The target is DNA polymerase III subunit gamma/tau from Roseobacter, possibly a single domain of it. Its site lies mostly along beta strands that mix hydrophobic, polar and charged side chains, and the binder is a nanobody (VHH).

Target sequence: MKFSTQEVMAVPIQQAFDLLTEFSELEQAARRRGAQIQRLDALDGPAVGMQWMAVFVHRNRGRRVEVLLTELIAPHVIGVDFTSQGIKGQSRVELLALSPQRTRVMVSLEMRPGTLAARLLLQSLKIAKARLTERYKARVAQYLKELELKAEWQRPGED

Starting binder: QVQLVESGGGLVQAGGSLRLSCAASGFTEDPINMAWYRQAPGKEREWVAAIYVSSDTTRYADSVKGRFTISRDNAKNTVYLQMNSLKPEDTAVYYCNVKAFKDLYSYSDYWGQGTQVTVSA

A model of the two together, with the target as the first chain:
């Protein structure tokens, strides 16, 4: 099961990359949304091999997600692997400078079953793929807009 | 009680190979990842390699990529580090690390006592 979307951020490519790799800020944002999140590595700063254990609670059931940073190629590529309940997922962010102040952000997500139970689950989710695609695109667009607004707040001489 | 015992260290000449083993015993928890770290004299401990159990994915520090291979044997609860093309800068104490699920919200973090690897010029 695959999802993809793209957006344009009104920031230089290196700034877009720095914002997208502020993983401590991503951790705090997840915690504010009710996730429990822990680092499973001892790496300093952004680096391949960073790993998180995240727990989300939905309808009194906890779901654990393991996240592994697999690619970090400044300022163009950020790649992660996800694993949850026999589902293996991969997400990739690719950045392209459109101009000195504008960056195209391409985001993709792929999920594959690692168990028979996960295969049945993903097959049932295909019924709602159009709705899930719309939610995916909306979530990505919203998050990138939040980062873009943060960048405007950080610019010297801008209020 | 959980014990991690490293073995396979020793003295080897540059260009040589060693295979480290880490045997886990008393382990009732499901592992999350298994890793090797090293600490050279006068340096901070650094990550070397990891295997991530759910995905069976391996990752390596840039300094060892292409020379070292991490693997595991589920039947024996053992993790290995095959070290090829060894260099004097690989000289360090090598530590085994295992993280395992304790409950839904927490994990246990286990360390071995280390095994010395010395690479002579």
């Amino acid at each position: 099961m695959k999802f993809s979307t793209q957006e344009v951020m009104a920031v230089p490519i290196q700034q877009a990359f720095d914002l997208l790799t502020e993983f401590s800020e991503l951790e705090q944002a997840a915690r504010r949304r009710g996730a429990q999140i822990q680092r499973l590595d001892a790496l300093d700063g952004p680096a391949v091999g960073m790993q998180w254990m995240a727990v989300f609670v939905h309808r009194n059931r906890g779901r654990r997600v393991e996240v592994l940073l697999t690619e970090l190629i400044a300022p163009h590529v950020i790649g992660v692997d996800f694993t949850s309940q026999g589902i293996k997922g991969q997400s990739r962010v690719e950045l392209l400078a459109l101009s000195p102040q504008r960056t195209r952000v391409m985001v993709s997500l792929e999920m594959r079953p690692g168990t028979l139970a996960a295969r049945l689950l993903l097959q049932s989710l295909k019924i709602a793929k159009a709705r899930l695609t719309e939610r995916y695109k909306a979530r990505v667009a919203q998050y990138l807009k939040e980062l873009e607004l943060k960048a405007e707040w950080q610019r010297p001489g801008e209020d | 009680q959980v014990q991690l015992v490293e073995s396979g260290g020793g003295l080897v000449q540059a260009g040589g190979s060693l295979r480290l083993s880490c045997a886990a015993s008393g382990f009732t928890e499901d592992p999350i990842n298994m890793a090797w770290y090293r600490q050279a004299p006068g340096k901070e401990r650094e990550w070397v390699a990891a295997i991530y159990v759910s995905s069976d994915t391996t990752r390596y520090a840039d300094s060892v990529k292409g020379r070292f291979t991490i693997s595991r044997d589920n039947a024996k609860n053992t993790v290995y580090l095959q070290m090829n093309s060894l260099k004097p800068e690989d000289t360090a104490v090598y530590y085994c690390n295992v993280k395992a699920f304790k409950d839904l919200y927490s994990y246990s973090d286990y360390w071995g006592q280390g095994t010395q690897v010395t690479v002579s010029a």

All structures and binding outcomes here are computed, not measured. Numbering is sequential along each chain, rather than by an antibody scheme. Each mutant is built on and compared with the baseline, the best design so far, initially the starting binder.

## Mutant 1

Binder Asn33 (CDR1), which hydrogen-bonds to target Gln51, goes to Thr, and Asp103 (CDR3), which grazes target Arg64, goes to Asn. Following these edits, the complex shows impaired predicted binding and has no reliable pose. A shortened polar side chain or the lost negative charge near Arg64 could be responsible.

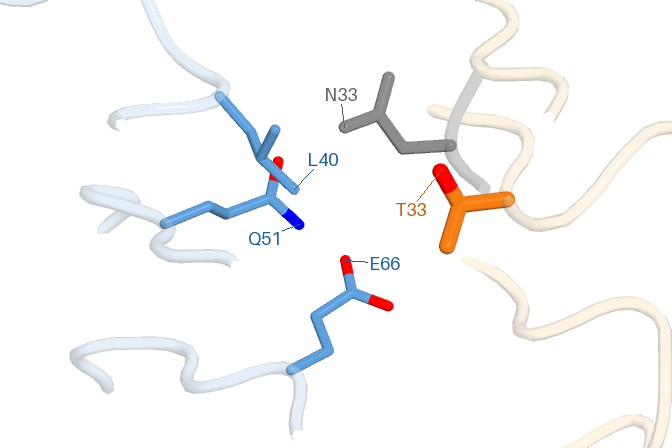
Asn33 to Thr near target Leu40, Gln51 and Glu66, with the old side chain gray, the new one orange and target residues blue. In every panel, a dashed line is a polar contact in that particular model; the text counts only contacts that most of the models share.

## Mutant 2

The edits are Tyr52 to Gln (CDR2) and Tyr107 to Thr (CDR3). Tyr52 rests on target Gln51 and Leu68, and Tyr107 on target Gln38 and Leu40; they hydrogen-bond to the target backbone at Gly49 and Arg39, respectively. Predicted affinity decreases, and placement becomes uncertain. Removing two broad rings probably costs packing.

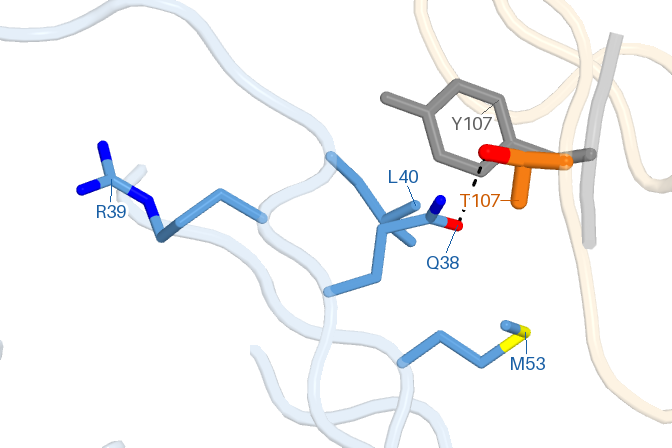
Tyr107 to Thr near target Gln38, Arg39, Leu40 and Met53.

## Mutant 3

The only edit is Thr57 to Ser, at a CDR2 residue that brushes target Asp81. What it produces is weaker predicted binding, without a dependable pose. So faint a contact does not explain the loss.

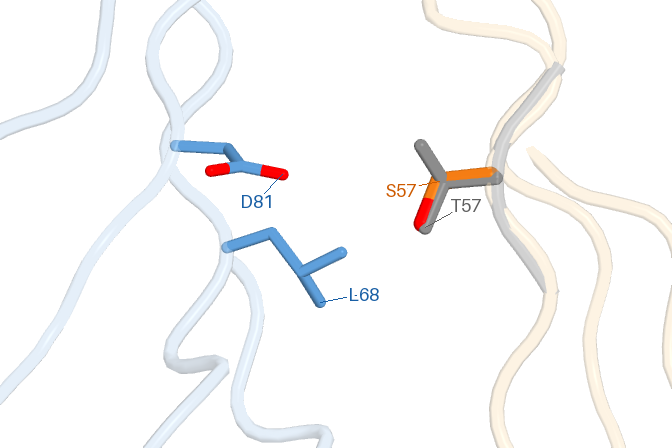
Thr57 to Ser, overlaid on the baseline pose, near target Leu68 and Asp81.

## Mutant 4

Asn33 to Leu changes the partner of target Gln51, and Tyr107 to Arg replaces the ring on target Gln38 and Leu40. Against the baseline, expected affinity is lower and the pose is unresolved. Leucine's side chain cannot hydrogen-bond, and arginine may suit Leu40 poorly, but their effects cannot be separated.

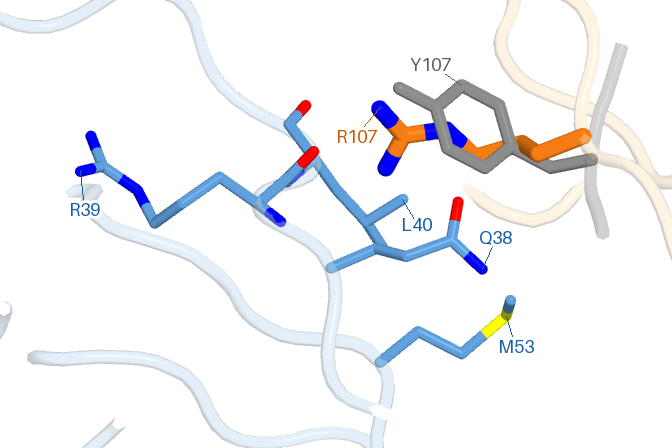
Tyr107 to Arg, overlaid on the baseline pose, near target Gln38, Arg39, Leu40 and Met53.

## Mutant 5

Asn33 to Gln lengthens the amide bonded to target Gln51, while Ser106 to Thr alters a CDR3 residue just reaching target Gln38 and Met53. The complex shows impaired modelled binding, with no settled arrangement. Both edits are conservative, and the contacts offer no clear cause.

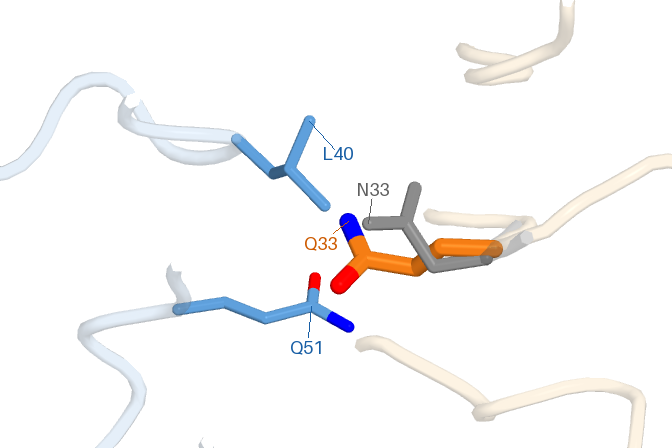
Asn33 to Gln, overlaid on the baseline pose, near target Leu40 and Gln51.

## Mutant 6

Tyr52 to His and Phe101 to His (CDR3) replace the rings lying on target Gln51 and Leu68 and on target Met53 and Arg64, respectively. Affinity is expected to decrease, and no trustworthy pose emerges. Smaller, more polar histidine may cover leucine and methionine less well.

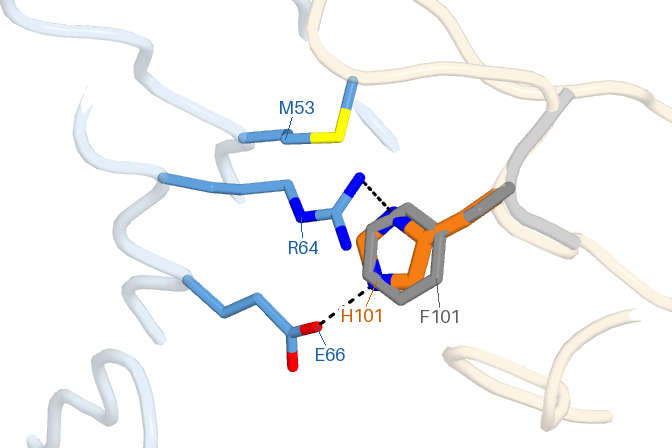
Phe101 to His near target Met53, Arg64 and Glu66.

## Mutant 7

The edits are Ser54 to Trp (CDR2) and Leu104 to Met (CDR3). Ser54 hydrogen-bonds to target Glu66 and touches Thr83; Leu104 nestles against target Val55, Gly62 and Arg64. The result is weaker predicted binding and uncertain placement. Tryptophan may be too bulky, or flexible methionine may fit less snugly.

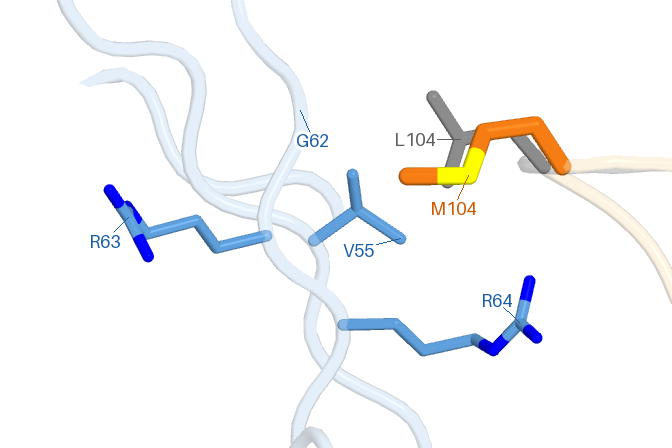
Leu104 to Met near target Val55, Gly62, Arg63 and Arg64.

## Mutant 8

Ser54 to Trp, beside target Glu66 and Thr83, is paired with Lys99 to Tyr. Lys99 (CDR3) lies against target Leu40 and hydrogen-bonds to its backbone. Computed affinity is lower than the baseline's, with no reliable pose. Either large ring could crowd the interface.

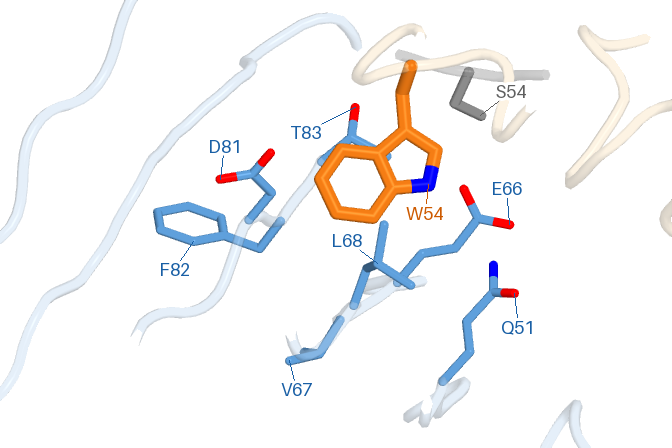
Ser54 to Trp near target Glu66, Leu68, Asp81 and Thr83.

## Mutant 9

Asn33 to His and Lys99 to Phe change the residues bonded to target Gln51 and Leu40. Following these edits, predicted binding is impaired and the pose is undefined. Phenylalanine cannot reproduce lysine's hydrogen bond, though histidine may also contribute.

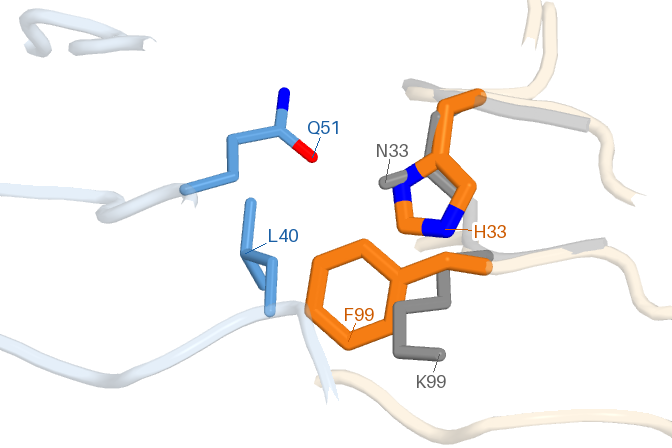
Lys99 to Phe and Asn33 to His, overlaid on the baseline pose, near target Leu40 and Gln51.

## Mutant 10

Lys99 to Thr alone changes the contact with target Leu40. Affinity is predicted to fall, again without a settled pose. Threonine is probably too short, and together with the aromatic replacements this suggests that a long, flexible side chain suits the position.

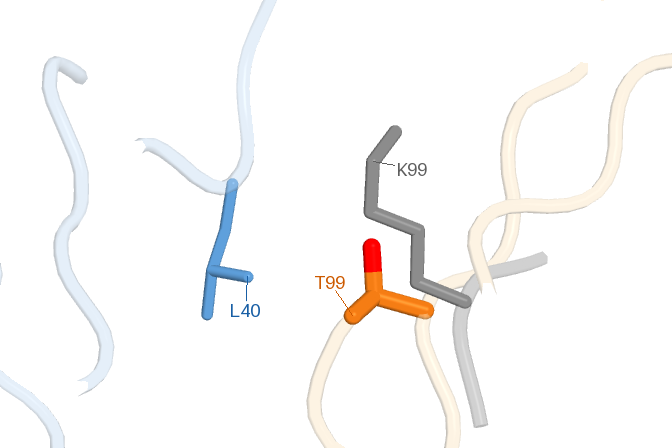
Lys99 to Thr near target Leu40.

## Mutant 11

Ser54 to Lys replaces the hydroxyl bonded to target Glu66, and Ser108 to Ala changes a CDR3 residue with no lasting target contact. What these edits produce is much tighter predicted binding, and the mutant becomes the baseline.

Lys54 forms a salt bridge with Glu66 and lies against target Thr83, while Ala108 stays out of contact. Elsewhere, binder Glu29 gains a salt bridge to target Arg64, and binder Trp47 leaves target Leu43. Charge pairing is a plausible reason, although neither edit is tested alone.

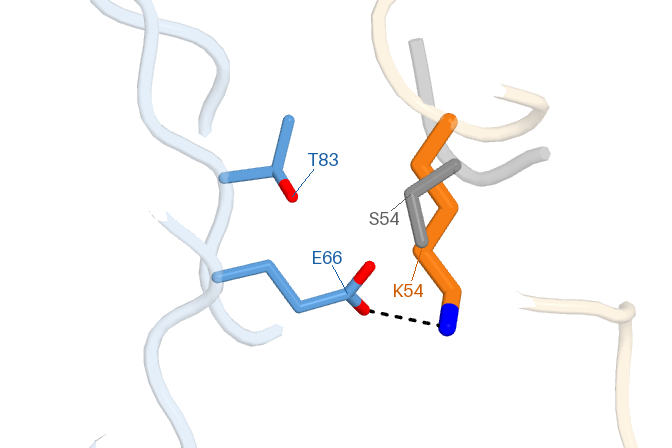
Ser54 to Lys near target Glu66 and Thr83.

## Mutant 12

The edits are Ser55 to Arg (CDR2) and Tyr105 to Leu (CDR3). Ser55 skims target Leu68 and Asp81; Tyr105 covers target Gln36 and Val55 and makes a backbone hydrogen bond to Gln38. Against the new baseline, expected affinity is far lower, with no dependable pose. Lost ring packing or a poorly accommodated arginine could explain it.

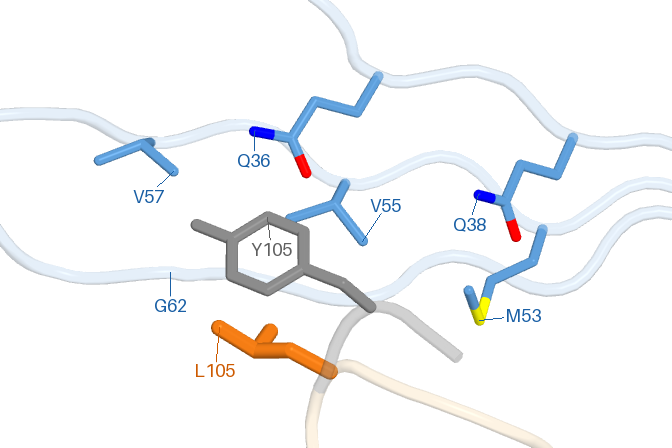
Tyr105 to Leu near target Gln36, Gln38, Met53 and Val55.

## Mutant 13

Phe101 to Tyr adds a hydroxyl to the ring on target Met53, Arg64 and Glu66, and Lys102 to Leu changes a CDR3 residue without steady contacts. The complex shows improved predicted binding, so both edits join the baseline.

Tyr101 keeps the packing and adds a hydrogen bond to Glu66, while Leu102 makes no lasting contact. The bond may help, but so might removing a positive charge from a loop facing Arg64.

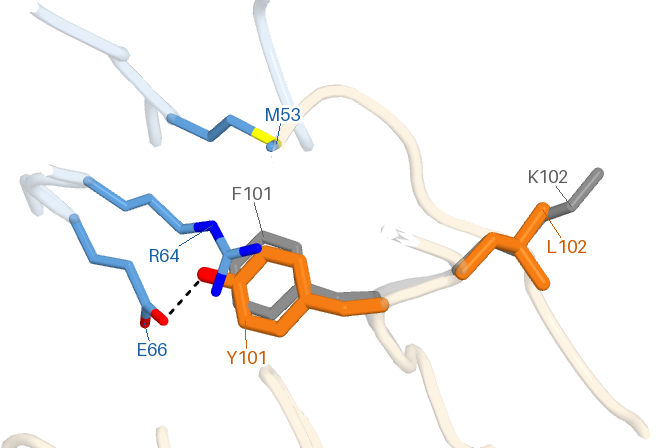
Phe101 to Tyr and Lys102 to Leu, with target Met53, Arg64 and Glu66.

## Mutant 14

Ser55 to Ala alters a light contact with target Leu68, Asp81 and Thr83, and Tyr101 to Ile replaces the ring on target Met53, Arg64 and Glu66. Affinity is expected to drop sharply, and the pose is unresolved. Isoleucine is the likelier cause, since it lacks a flat face to span those residues, but it is not tested alone.

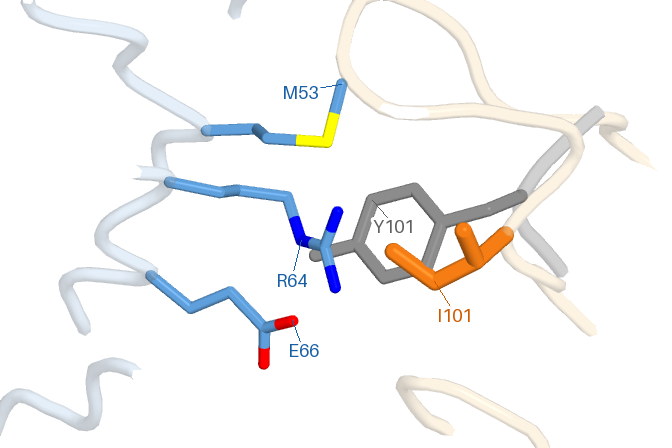
Tyr101 to Ile near target Met53, Arg64 and Glu66.

## Mutant 15

Ser55 to Phe is the sole edit, at the residue skimming target Leu68, Asp81 and Thr83. It produces tighter predicted binding and is carried forward.

Phe55 spreads over target Glu66, Val67, Leu68, Asp81, Phe82 and Thr83, and binder Tyr107 now reaches target Met53. The ring probably buries a stretch of strand surface that serine leaves largely uncovered.

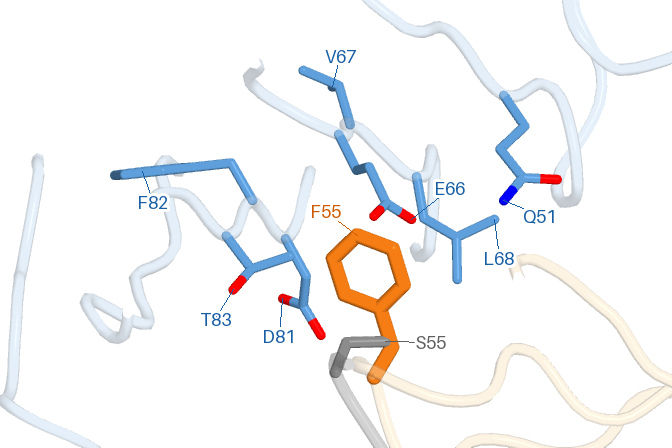
Ser55 to Phe near target Glu66, Val67, Leu68, Asp81, Phe82 and Thr83.

## Mutant 16

Ile32 to Ser changes a CDR1 residue grazing target Leu40, Gln51 and Glu66, and Leu104 to Tyr changes the one seated on target Val55, Gly62 and Arg64. Modelled affinity is lower than the baseline's.

Ser32 hydrogen-bonds to Gln51 and Glu66. Tyr104 keeps Arg64, touches target Arg63 and hydrogen-bonds to target Gln85, but leaves Val55 and Gly62. Binder Asp103 also loses a backbone bond to Arg64. The new polar contacts may not repay the lost hydrophobic fit.

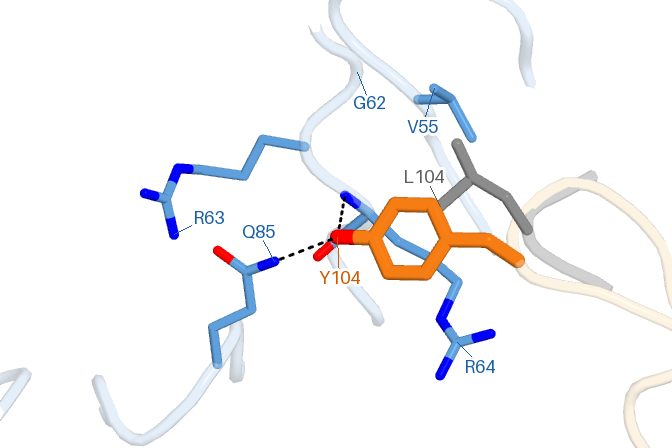
Leu104 to Tyr near target Val55, Gly62, Arg63, Arg64 and Gln85.

## Mutant 17

Asn33 to Thr and Tyr101 to Phe change the residues hydrogen-bonded to target Gln51 and Glu66. Following these edits, predicted binding is essentially unchanged, and the baseline stays.

Thr33 only grazes Gln51, while Phe101 keeps the ring packing without the bond. Binder Ile32 and Lys54 regain packing on target Leu40 and Glu66, respectively. Neither hydrogen bond appears essential in this background, which leaves room for Lys102 to Leu as a contributor in mutant 13.

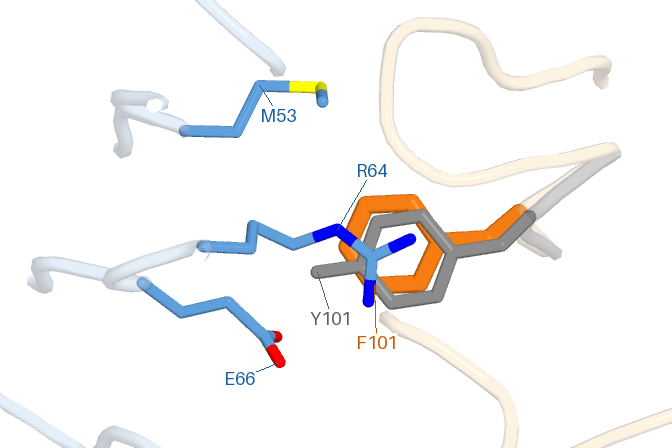
Tyr101 to Phe near target Met53, Arg64 and Glu66.

## Final design

The best design is mutant 15, carrying Ser54 to Lys, Ser55 to Phe, Phe101 to Tyr, Lys102 to Leu and Ser108 to Ala. Its interface is modelled with confidence, and its predicted binding is far better than the starting binder's.

Final binder: QVQLVESGGGLVQAGGSLRLSCAASGFTEDPINMAWYRQAPGKEREWVAAIYVKFDTTRYADSVKGRFTISRDNAKNTVYLQMNSLKPEDTAVYYCNVKAYLDLYSYADYWGQGTQVTVSA

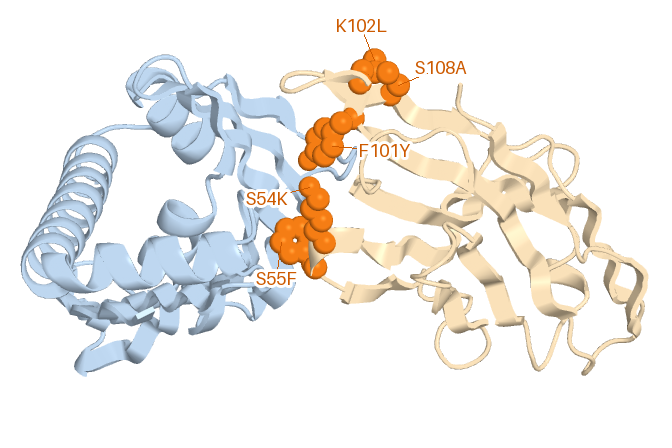
The final complex, with the target pale blue, the binder pale orange and side chains that differ from the start as orange spheres.

## What the target wants

The predictions favor broad packing across the strands, supported by matched charges. In CDR2, that means phenylalanine at binder position 55, over target Leu68 and its neighbors, and lysine at 54, facing target Glu66. Binder Glu29 supplies the opposite charge for target Arg64.

In CDR3, they favor lysine at binder position 99 against target Leu40, phenylalanine or tyrosine at 101 over target Met53 and Arg64, and leucine at 104 against target Val55. Binder tyrosines 52, 105 and 107 look worth keeping, although each is replaced only alongside another edit.

On their own, threonine at binder position 99 and serine at 57 are disfavored. Paired edits also argue, less firmly, against tryptophan at 54, histidine or isoleucine at 101, and trading hydrophobic fit for extra hydrogen bonds.